# Walking a Three-Helix Binder Across the Face of a Gamma Carbonic Anhydrase

The surface that this binder covers is a mixed one: greasy strands, a cluster of charged and polar side chains beside them, and a flexible loop near the chain's start. It belongs to a gamma carbonic anhydrase family protein from a Chloroflexota bacterium.

Target sequence: MPVLTYLAHQPALGTRVSMAETAVVVGRVSIAGPAAIDEDAVVRGDQNRVDVGPRFRMGRKSTVHVEVHTPTSIGADVWVGDEAVVHATTLGDGVRVEDGGLVLSTSSVGDGSIVAADSIVPEGVSFPDNSYIEGTPGRRIRDTTPEERAETLARIRSALGL

Starting binder: MKKYTKEEKEKILEKAFEKIKKERKILLKENKGKEIPEDVLKTIKEEFEELKEKFEDYDNPYSLFRAVEDLYNIFTIYALR

On the target, Val85, His87, Leu102, Leu104 and Ile120 form a largely hydrophobic patch. Arg44, Thr63 and His65 offer charge and hydrogen bonds, with Asp40 and Val42 close by. Leu4 to Leu7 make up the loop. In the starting design, binder helix 1 lay along that loop, while helix 3 and the loop before it covered the strands.

Structures and outcomes alike were computed, not measured: each effect came from comparing a structure prediction model's interface scores between designs. Whether any of these designs truly binds is unknown.

1. The first candidate carried Lys19 to Met and Phe65 to Ile. It was predicted to underperform the running best, here the starting design, by a wide margin, so the start was kept. On helix 1, Lys19 had hydrogen-bonded to the target's Gln47; on helix 3, Phe65 had packed against Val85, His87, Leu102 and Leu104. The model gave no trustworthy placement for the candidate, so its new contacts cannot be read. Isoleucine is greasy but has no aromatic ring, and may have covered that patch less well.

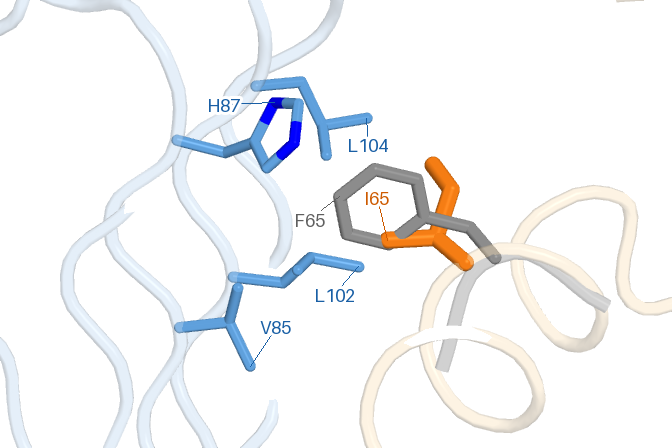
Phe65 to Ile, with the old side chain in gray, the new one in orange and the target's Val85, His87, Leu102 and Leu104 in blue. Here and below, any dashes link polar atoms that lie close in one sampled model; the discussion ignores those that don't recur across predictions.

2. The next candidate combined Lys19 to Gly with Ile77 to Asn. Relative to the running best, the pair was predicted to disfavor complex formation strongly, and the start stayed in place. Ile77, near the end of helix 3, had packed on the target's Asp40 and Val42, while Lys19 had held Gln47. Again no reliable pose emerged. Asparagine is polar, which probably makes it a poor partner for Val42.

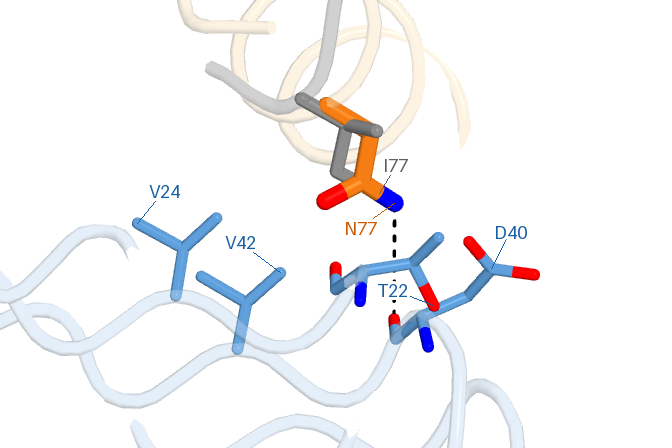
Ile77 to Asn, shown with the target's Thr22, Val24, Asp40 and Val42.

3. Two helix 1 replacements followed: Glu23 to Ala and Glu30 to Gln. The prediction was a large loss in affinity relative to the running best, which did not change. Glu23 had packed on the target's Tyr6, though close to the like-charged Asp46. Glu30 had packed on Tyr6 and Leu7 and hydrogen-bonded to Leu7's backbone. With no dependable pose, the new contacts are unknown; alanine's short side chain may simply have offered Tyr6 too little.

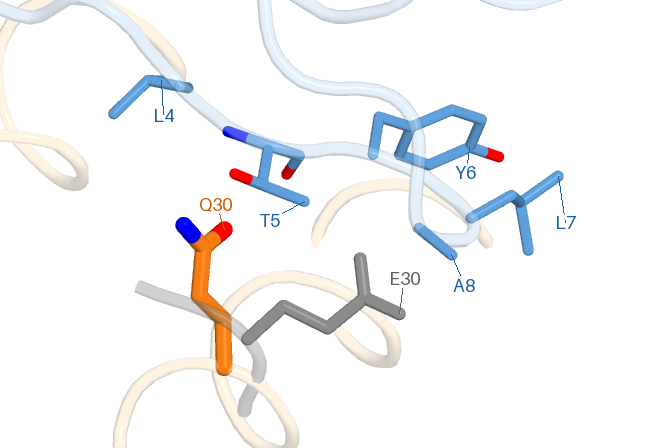
Glu30 to Gln, laid onto the earlier design's pose, with the target's Leu4, Thr5, Tyr6, Leu7 and Ala8.

4. This candidate had three replacements: Glu23 to Tyr, Glu30 to Phe and Ile77 to Tyr. On a quick pass, the set seemed to hurt predicted binding badly, and the start was retained. All three positions had touched the target, the first two at its loop and Ile77 at Asp40 and Val42. The model could not place the candidate with confidence. Phenylalanine's side chain cannot hydrogen-bond to Leu7's backbone as Glu30 had, which may be part of the cost.

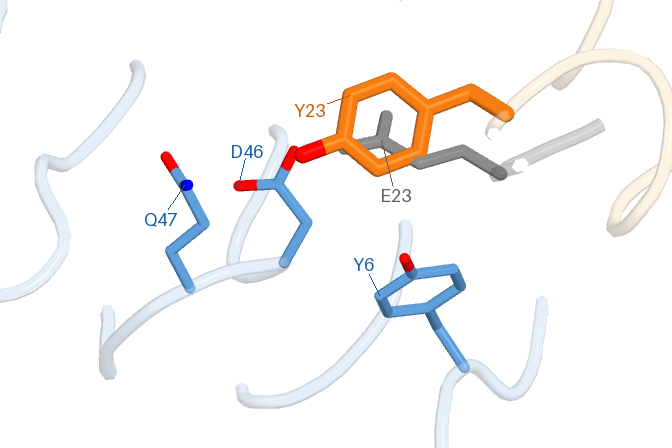
Glu23 to Tyr, laid onto the earlier design's pose, with the target's Tyr6, Asp46 and Gln47.

5. Lys19 to Ser was tried together with Arg66 to Lys. In this binder, the pair was predicted to reduce binding plainly, so the starting design remained the running best. Ser19 lost the contact with the target's Gln47, probably because serine is much shorter than lysine. On helix 3, Arg66 had hydrogen-bonded to Glu83's backbone; Lys66 packed on Val85 instead. Nearby, Phe65 lost its contact with Leu102.

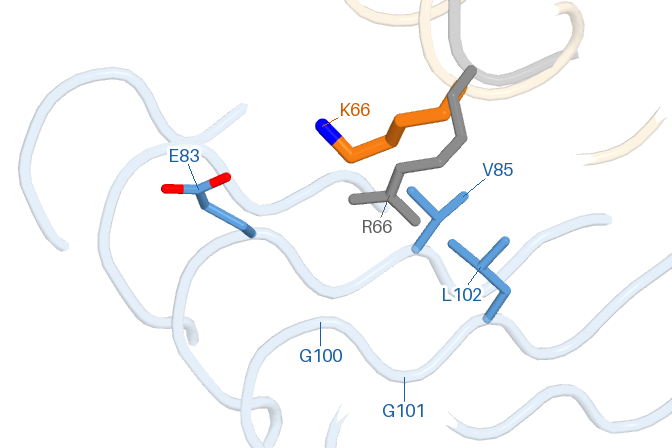
Arg66 to Lys, with the target's Glu83, Val85, Gly100, Gly101 and Leu102.

6. Leu27 to Tyr came with Glu53 to Lys. The result was a binder predicted to grip the target more firmly than the running best, and it took over that role. On helix 1, Leu27 had packed on the target's Leu4 and Tyr6. Tyr27 packed on Tyr6 and Leu7 and hydrogen-bonded to Leu7's backbone, which leucine's side chain cannot do; that may have helped. Residue 53, on helix 2, had no steady contact before or after. Glu23 and Ile26 let go of Tyr6, so the gain was not uniform.

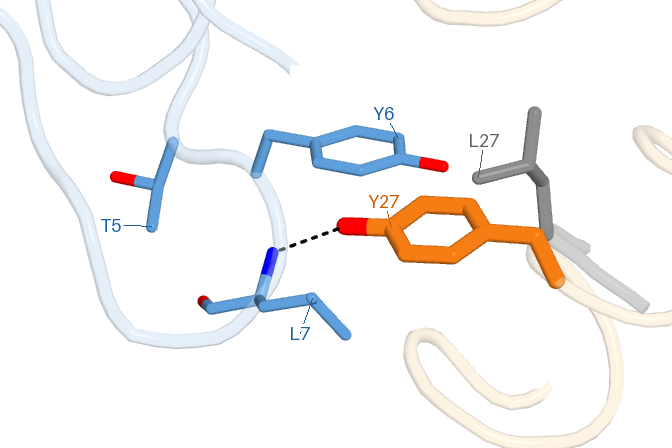
Leu27 to Tyr, with the old binder laid onto the new pose, beside the target's Thr5, Tyr6 and Leu7.

7. On helix 3, Arg66 to Lys was paired with Asp70 to Arg. The candidate was predicted to fall far short of the running best and was dropped. Arg66 had hydrogen-bonded to the backbones of Glu83 and Gly100; Lys66 kept only the Gly100 bond and packed on Leu102. Asp70 had touched nothing steadily, whereas Arg70 sat near the target's Lys61. Two positive charges in proximity, with no hydrogen bond from Arg70 in return, may have counted against it. Tyr27 also lost its contacts with Leu7.

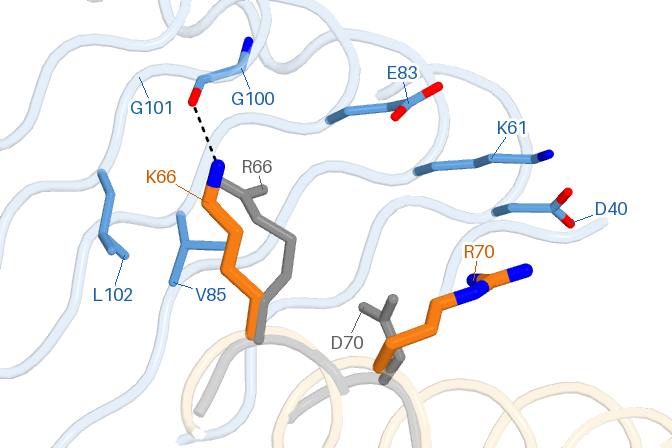
Arg66 to Lys and Asp70 to Arg, with the target's Asp40, Lys61, Glu83, Val85, Gly100, Gly101 and Leu102.

8. Here Phe65 to Ile, Glu69 to Tyr and Leu80 to Tyr were combined. Compared with the running best, the trio was predicted to disfavor the complex heavily, and it was not carried forward. Glu69 had formed a salt bridge with the target's Arg44, hydrogen-bonded to His65 and packed on His87. Phe65 had covered His87, Leu102 and Leu104, while Leu80 only grazed Leu4. No firm pose was returned. Tyrosine has no negative charge to pair with Arg44, a likely handicap.

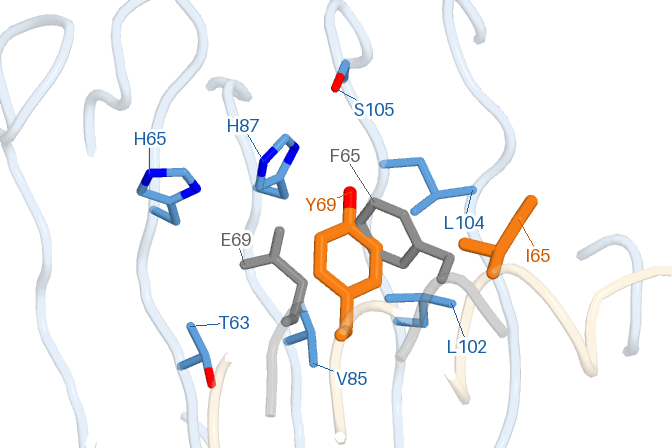
Glu69 to Tyr and Phe65 to Ile, with the target's Thr63, His65, Val85, His87, Leu102, Leu104 and Ser105.

9. Tyr27 to Phe, Arg66 to Lys and Thr76 to Asp made up this candidate. It was expected to show a plain loss in affinity relative to the running best, which held. Phe27 still packed on the target's Tyr6 but lost Leu7, including the backbone hydrogen bond, as expected without tyrosine's hydroxyl. Lys66 gained a salt bridge with Glu83 and packed on Val85. Asp76 exchanged packing on Val24 for a salt bridge with Arg44. The new charge pairs evidently did not make up the difference in the prediction.

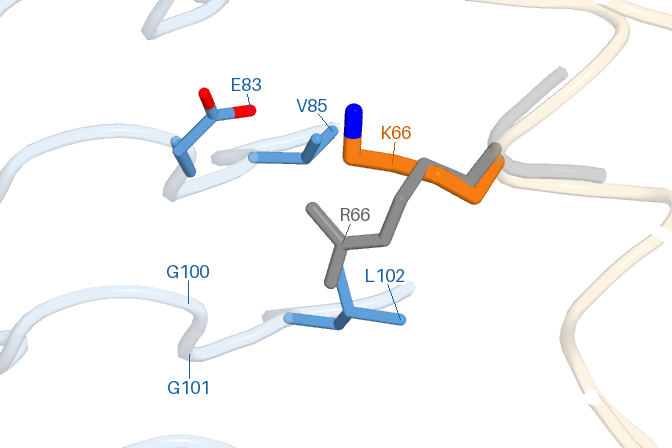
Arg66 to Lys, with the target's Glu83, Val85, Gly100, Gly101 and Leu102.

10. Lys19 to Glu was joined by Asn73 to Asp. At a quick look, the pair seemed to hurt predicted binding, by a plain margin, and the running best stood. Residue 19 had no steady contact either way. On helix 3, Asn73 had packed on the target's Val42 and hydrogen-bonded to Arg44 and Thr63. Asp73 formed a salt bridge with Arg44 and kept the Thr63 bond, while Arg81 gained contacts with Thr22. Nothing in these contacts explains the loss.

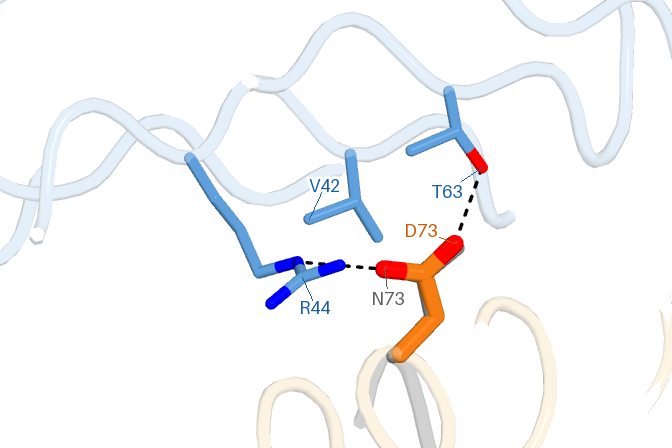
Asn73 to Asp, with the target's Val42, Arg44 and Thr63.

11. Ile77 to Val and Arg81 to Val were tried at the binder's tail end. Together they were predicted to reduce binding plainly, and the earlier design was kept. Ile77 had packed on the target's Asp40 and Val42; Val77 only brushed Val24 and Val42. Arg81 had packed on Pro2 and Val24 and hydrogen-bonded to Glu21's backbone, all of which Val81 gave up. Valine is smaller than either original, which probably limited its contact.

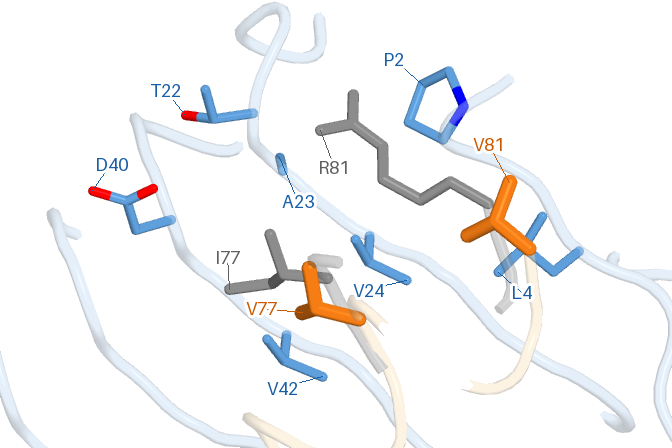
Arg81 to Val and Ile77 to Val, with the target's Pro2, Leu4, Thr22, Ala23, Val24, Asp40 and Val42.

12. Arg66 to Lys returned, now with Tyr72 to Gln. The pair yielded a binder predicted to hold the target more firmly than the running best, by a plain margin, and it became the new one. Lys66 formed a salt bridge with the target's Glu83, packed on Glu83 and Val85, and hydrogen-bonded to the backbones of Lys61 and Glu83. Gln72 packed on Arg44, as Tyr72 had. The Glu83 charge pair may have helped, although it had also appeared in a losing candidate. Tyr62 and Phe65 lost Leu102.

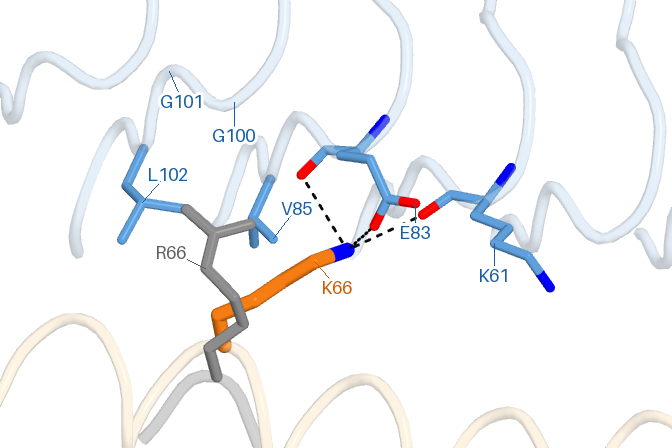
Arg66 to Lys, with the target's Lys61, Glu83, Val85, Gly100, Gly101 and Leu102.

13. Asn31 to Ala and Lys32 to Arg were neighbors on helix 1. The candidate was predicted to underperform the running best plainly and was set aside. Asn31 had only skimmed the target's Leu7, and Ala31 reached nothing steadily; residue 32 stayed at the fringe of Thr5 throughout. Elsewhere, Thr76 lost Val42 and Leu80 lost Leu4. Such slight direct changes do not clearly account for the result.

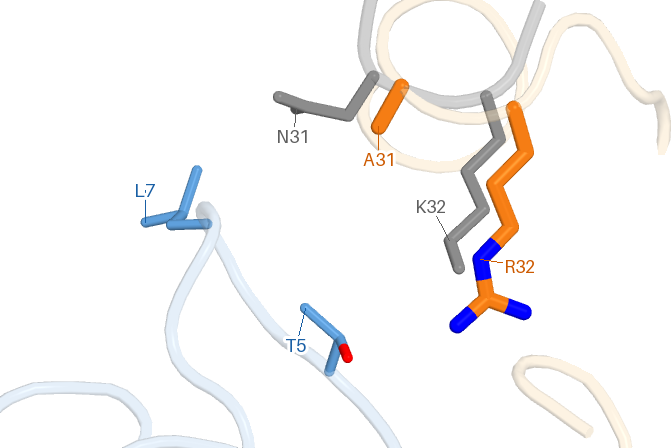
Lys32 to Arg and Asn31 to Ala, with the target's Thr5 and Leu7.

14. Next came Glu69 to Phe with Ile77 to Val. Relative to the running best, they were predicted to disfavor complex formation by a wide margin, so no change was kept. Phe69 packed on the target's Val85 and His87 but gave up Glu69's salt bridge with Arg44, a plausible source of the loss. Phe65 lost His87 and Leu104, and Val77 again made only light contact with Val24 and Val42.

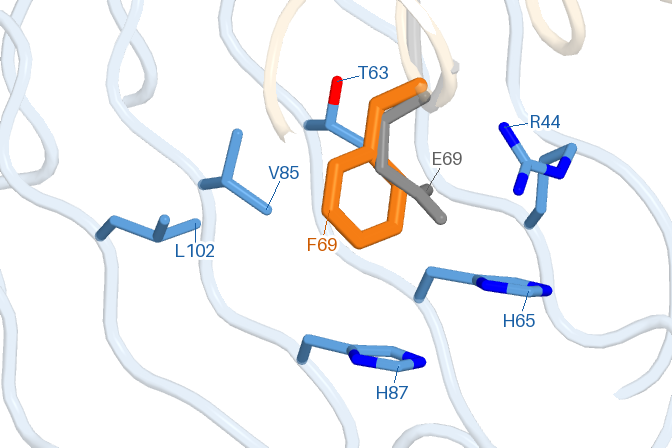
Glu69 to Phe, with the target's Arg44, Thr63, His65, Val85, His87 and Leu102.

15. Tyr27 to Asn was combined with Gln72 to Tyr, which restored the starting residue at 72. A large loss in affinity was predicted relative to the running best, which remained. Tyr27 had packed on the target's Tyr6 and Leu7 and hydrogen-bonded to Leu7's backbone; Asn27 scarcely met Tyr6. Asparagine is smaller and has no aromatic ring, which may explain the lost packing. Tyr72 still packed on Arg44.

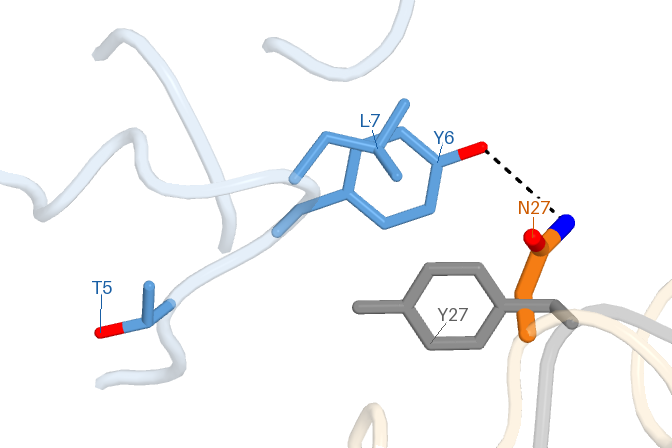
Tyr27 to Asn, with the target's Thr5, Tyr6 and Leu7.

16. Glu69 to Phe reappeared, with Thr76 to Met and Arg81 to Gln. A quick reading suggested severe harm to predicted binding, and the candidate was discarded. Phe69 packed on the target's Val85, His87, Leu102 and Leu104, but the Arg44 salt bridge was gone from that position. Met76 kept Arg44 and lost Val24 and Val42. The whole binder shifted, and Tyr27 left Tyr6 and Leu7. Losing Glu69's charge may have contributed, but three replacements came together.

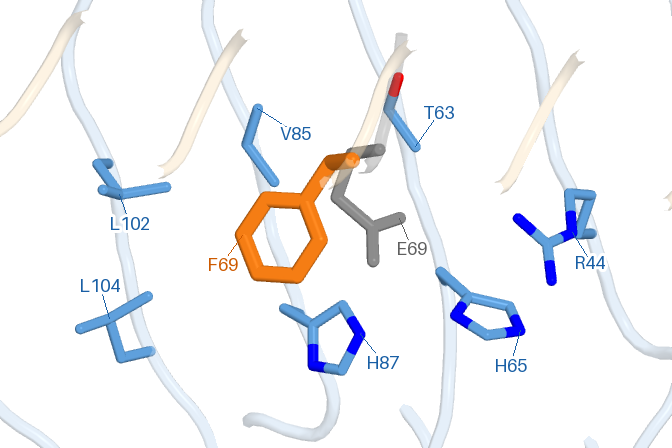
Glu69 to Phe, with the target's Arg44, Thr63, His65, Val85, His87, Leu102 and Leu104.

17. This candidate joined Tyr58 to Gln, Asp70 to Arg and Asn73 to Asp. In this binder, the set was predicted to boost binding plainly, and it was carried forward. Asp70 had sat near the like-charged Glu83 of the target; Arg70 hydrogen-bonded to Asp40's backbone and packed on Lys61. Asp73 formed a salt bridge with Arg44 and kept its bond to Thr63. Residue 58, in a loop, touched nothing steadily before or after. Tyr62 and Phe65 regained Leu102. Better-matched charges may be the reason, though the replacements at 70 and 73 had each lost in other company.

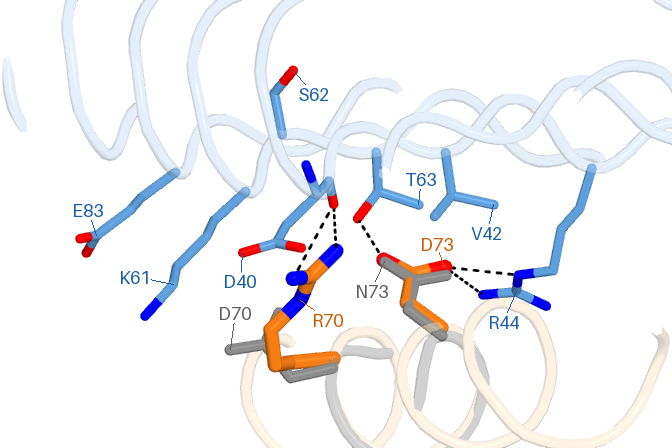
Asn73 to Asp and Asp70 to Arg, with the target's Asp40, Val42, Arg44, Lys61, Ser62, Thr63 and Glu83.

That last candidate was the overall best, predicted to be far better than the starting design.

Final binder: MKKYTKEEKEKILEKAFEKIKKERKIYLKENKGKEIPEDVLKTIKEEFEELKKKFEDQDNPYSLFKAVERLQDIFTIYALR

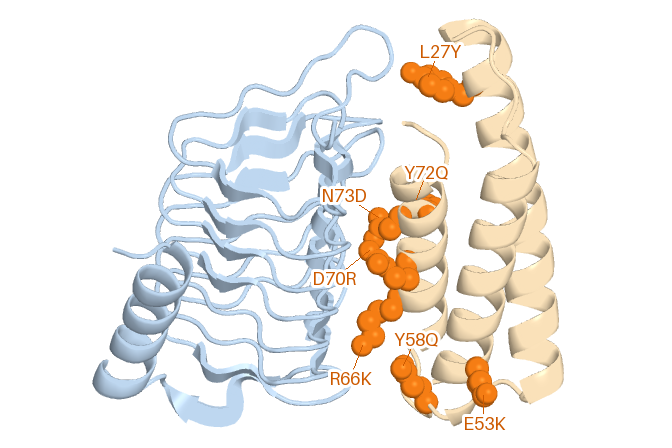
The whole final complex, with the target in pale blue, the binder in pale orange and the side chains that differ from the start as orange spheres.

What does this target want from a binder? The predictions favor an aromatic, hydroxyl-bearing side chain at position 27, where tyrosine meets Tyr6 and Leu7; phenylalanine and asparagine there both sat in losing candidates. They favor phenylalanine at 65 over the hydrophobic patch, beside Tyr62, which was never varied. Around Arg44, they favor negative charge: glutamate at 69, since every candidate with an aromatic there fell far behind, and, less certainly, aspartate at 73. Isoleucine at 77 suits Asp40 and Val42 better than the asparagine, tyrosine or valine tried, though always alongside other changes. Lysine at 66 and arginine at 70 appear to depend on their surroundings, having both lost and won. What to avoid, on this evidence, is trading Glu69's charge for greasy contact, shrinking side chains that pack on the target, or placing like charges together without a compensating bond.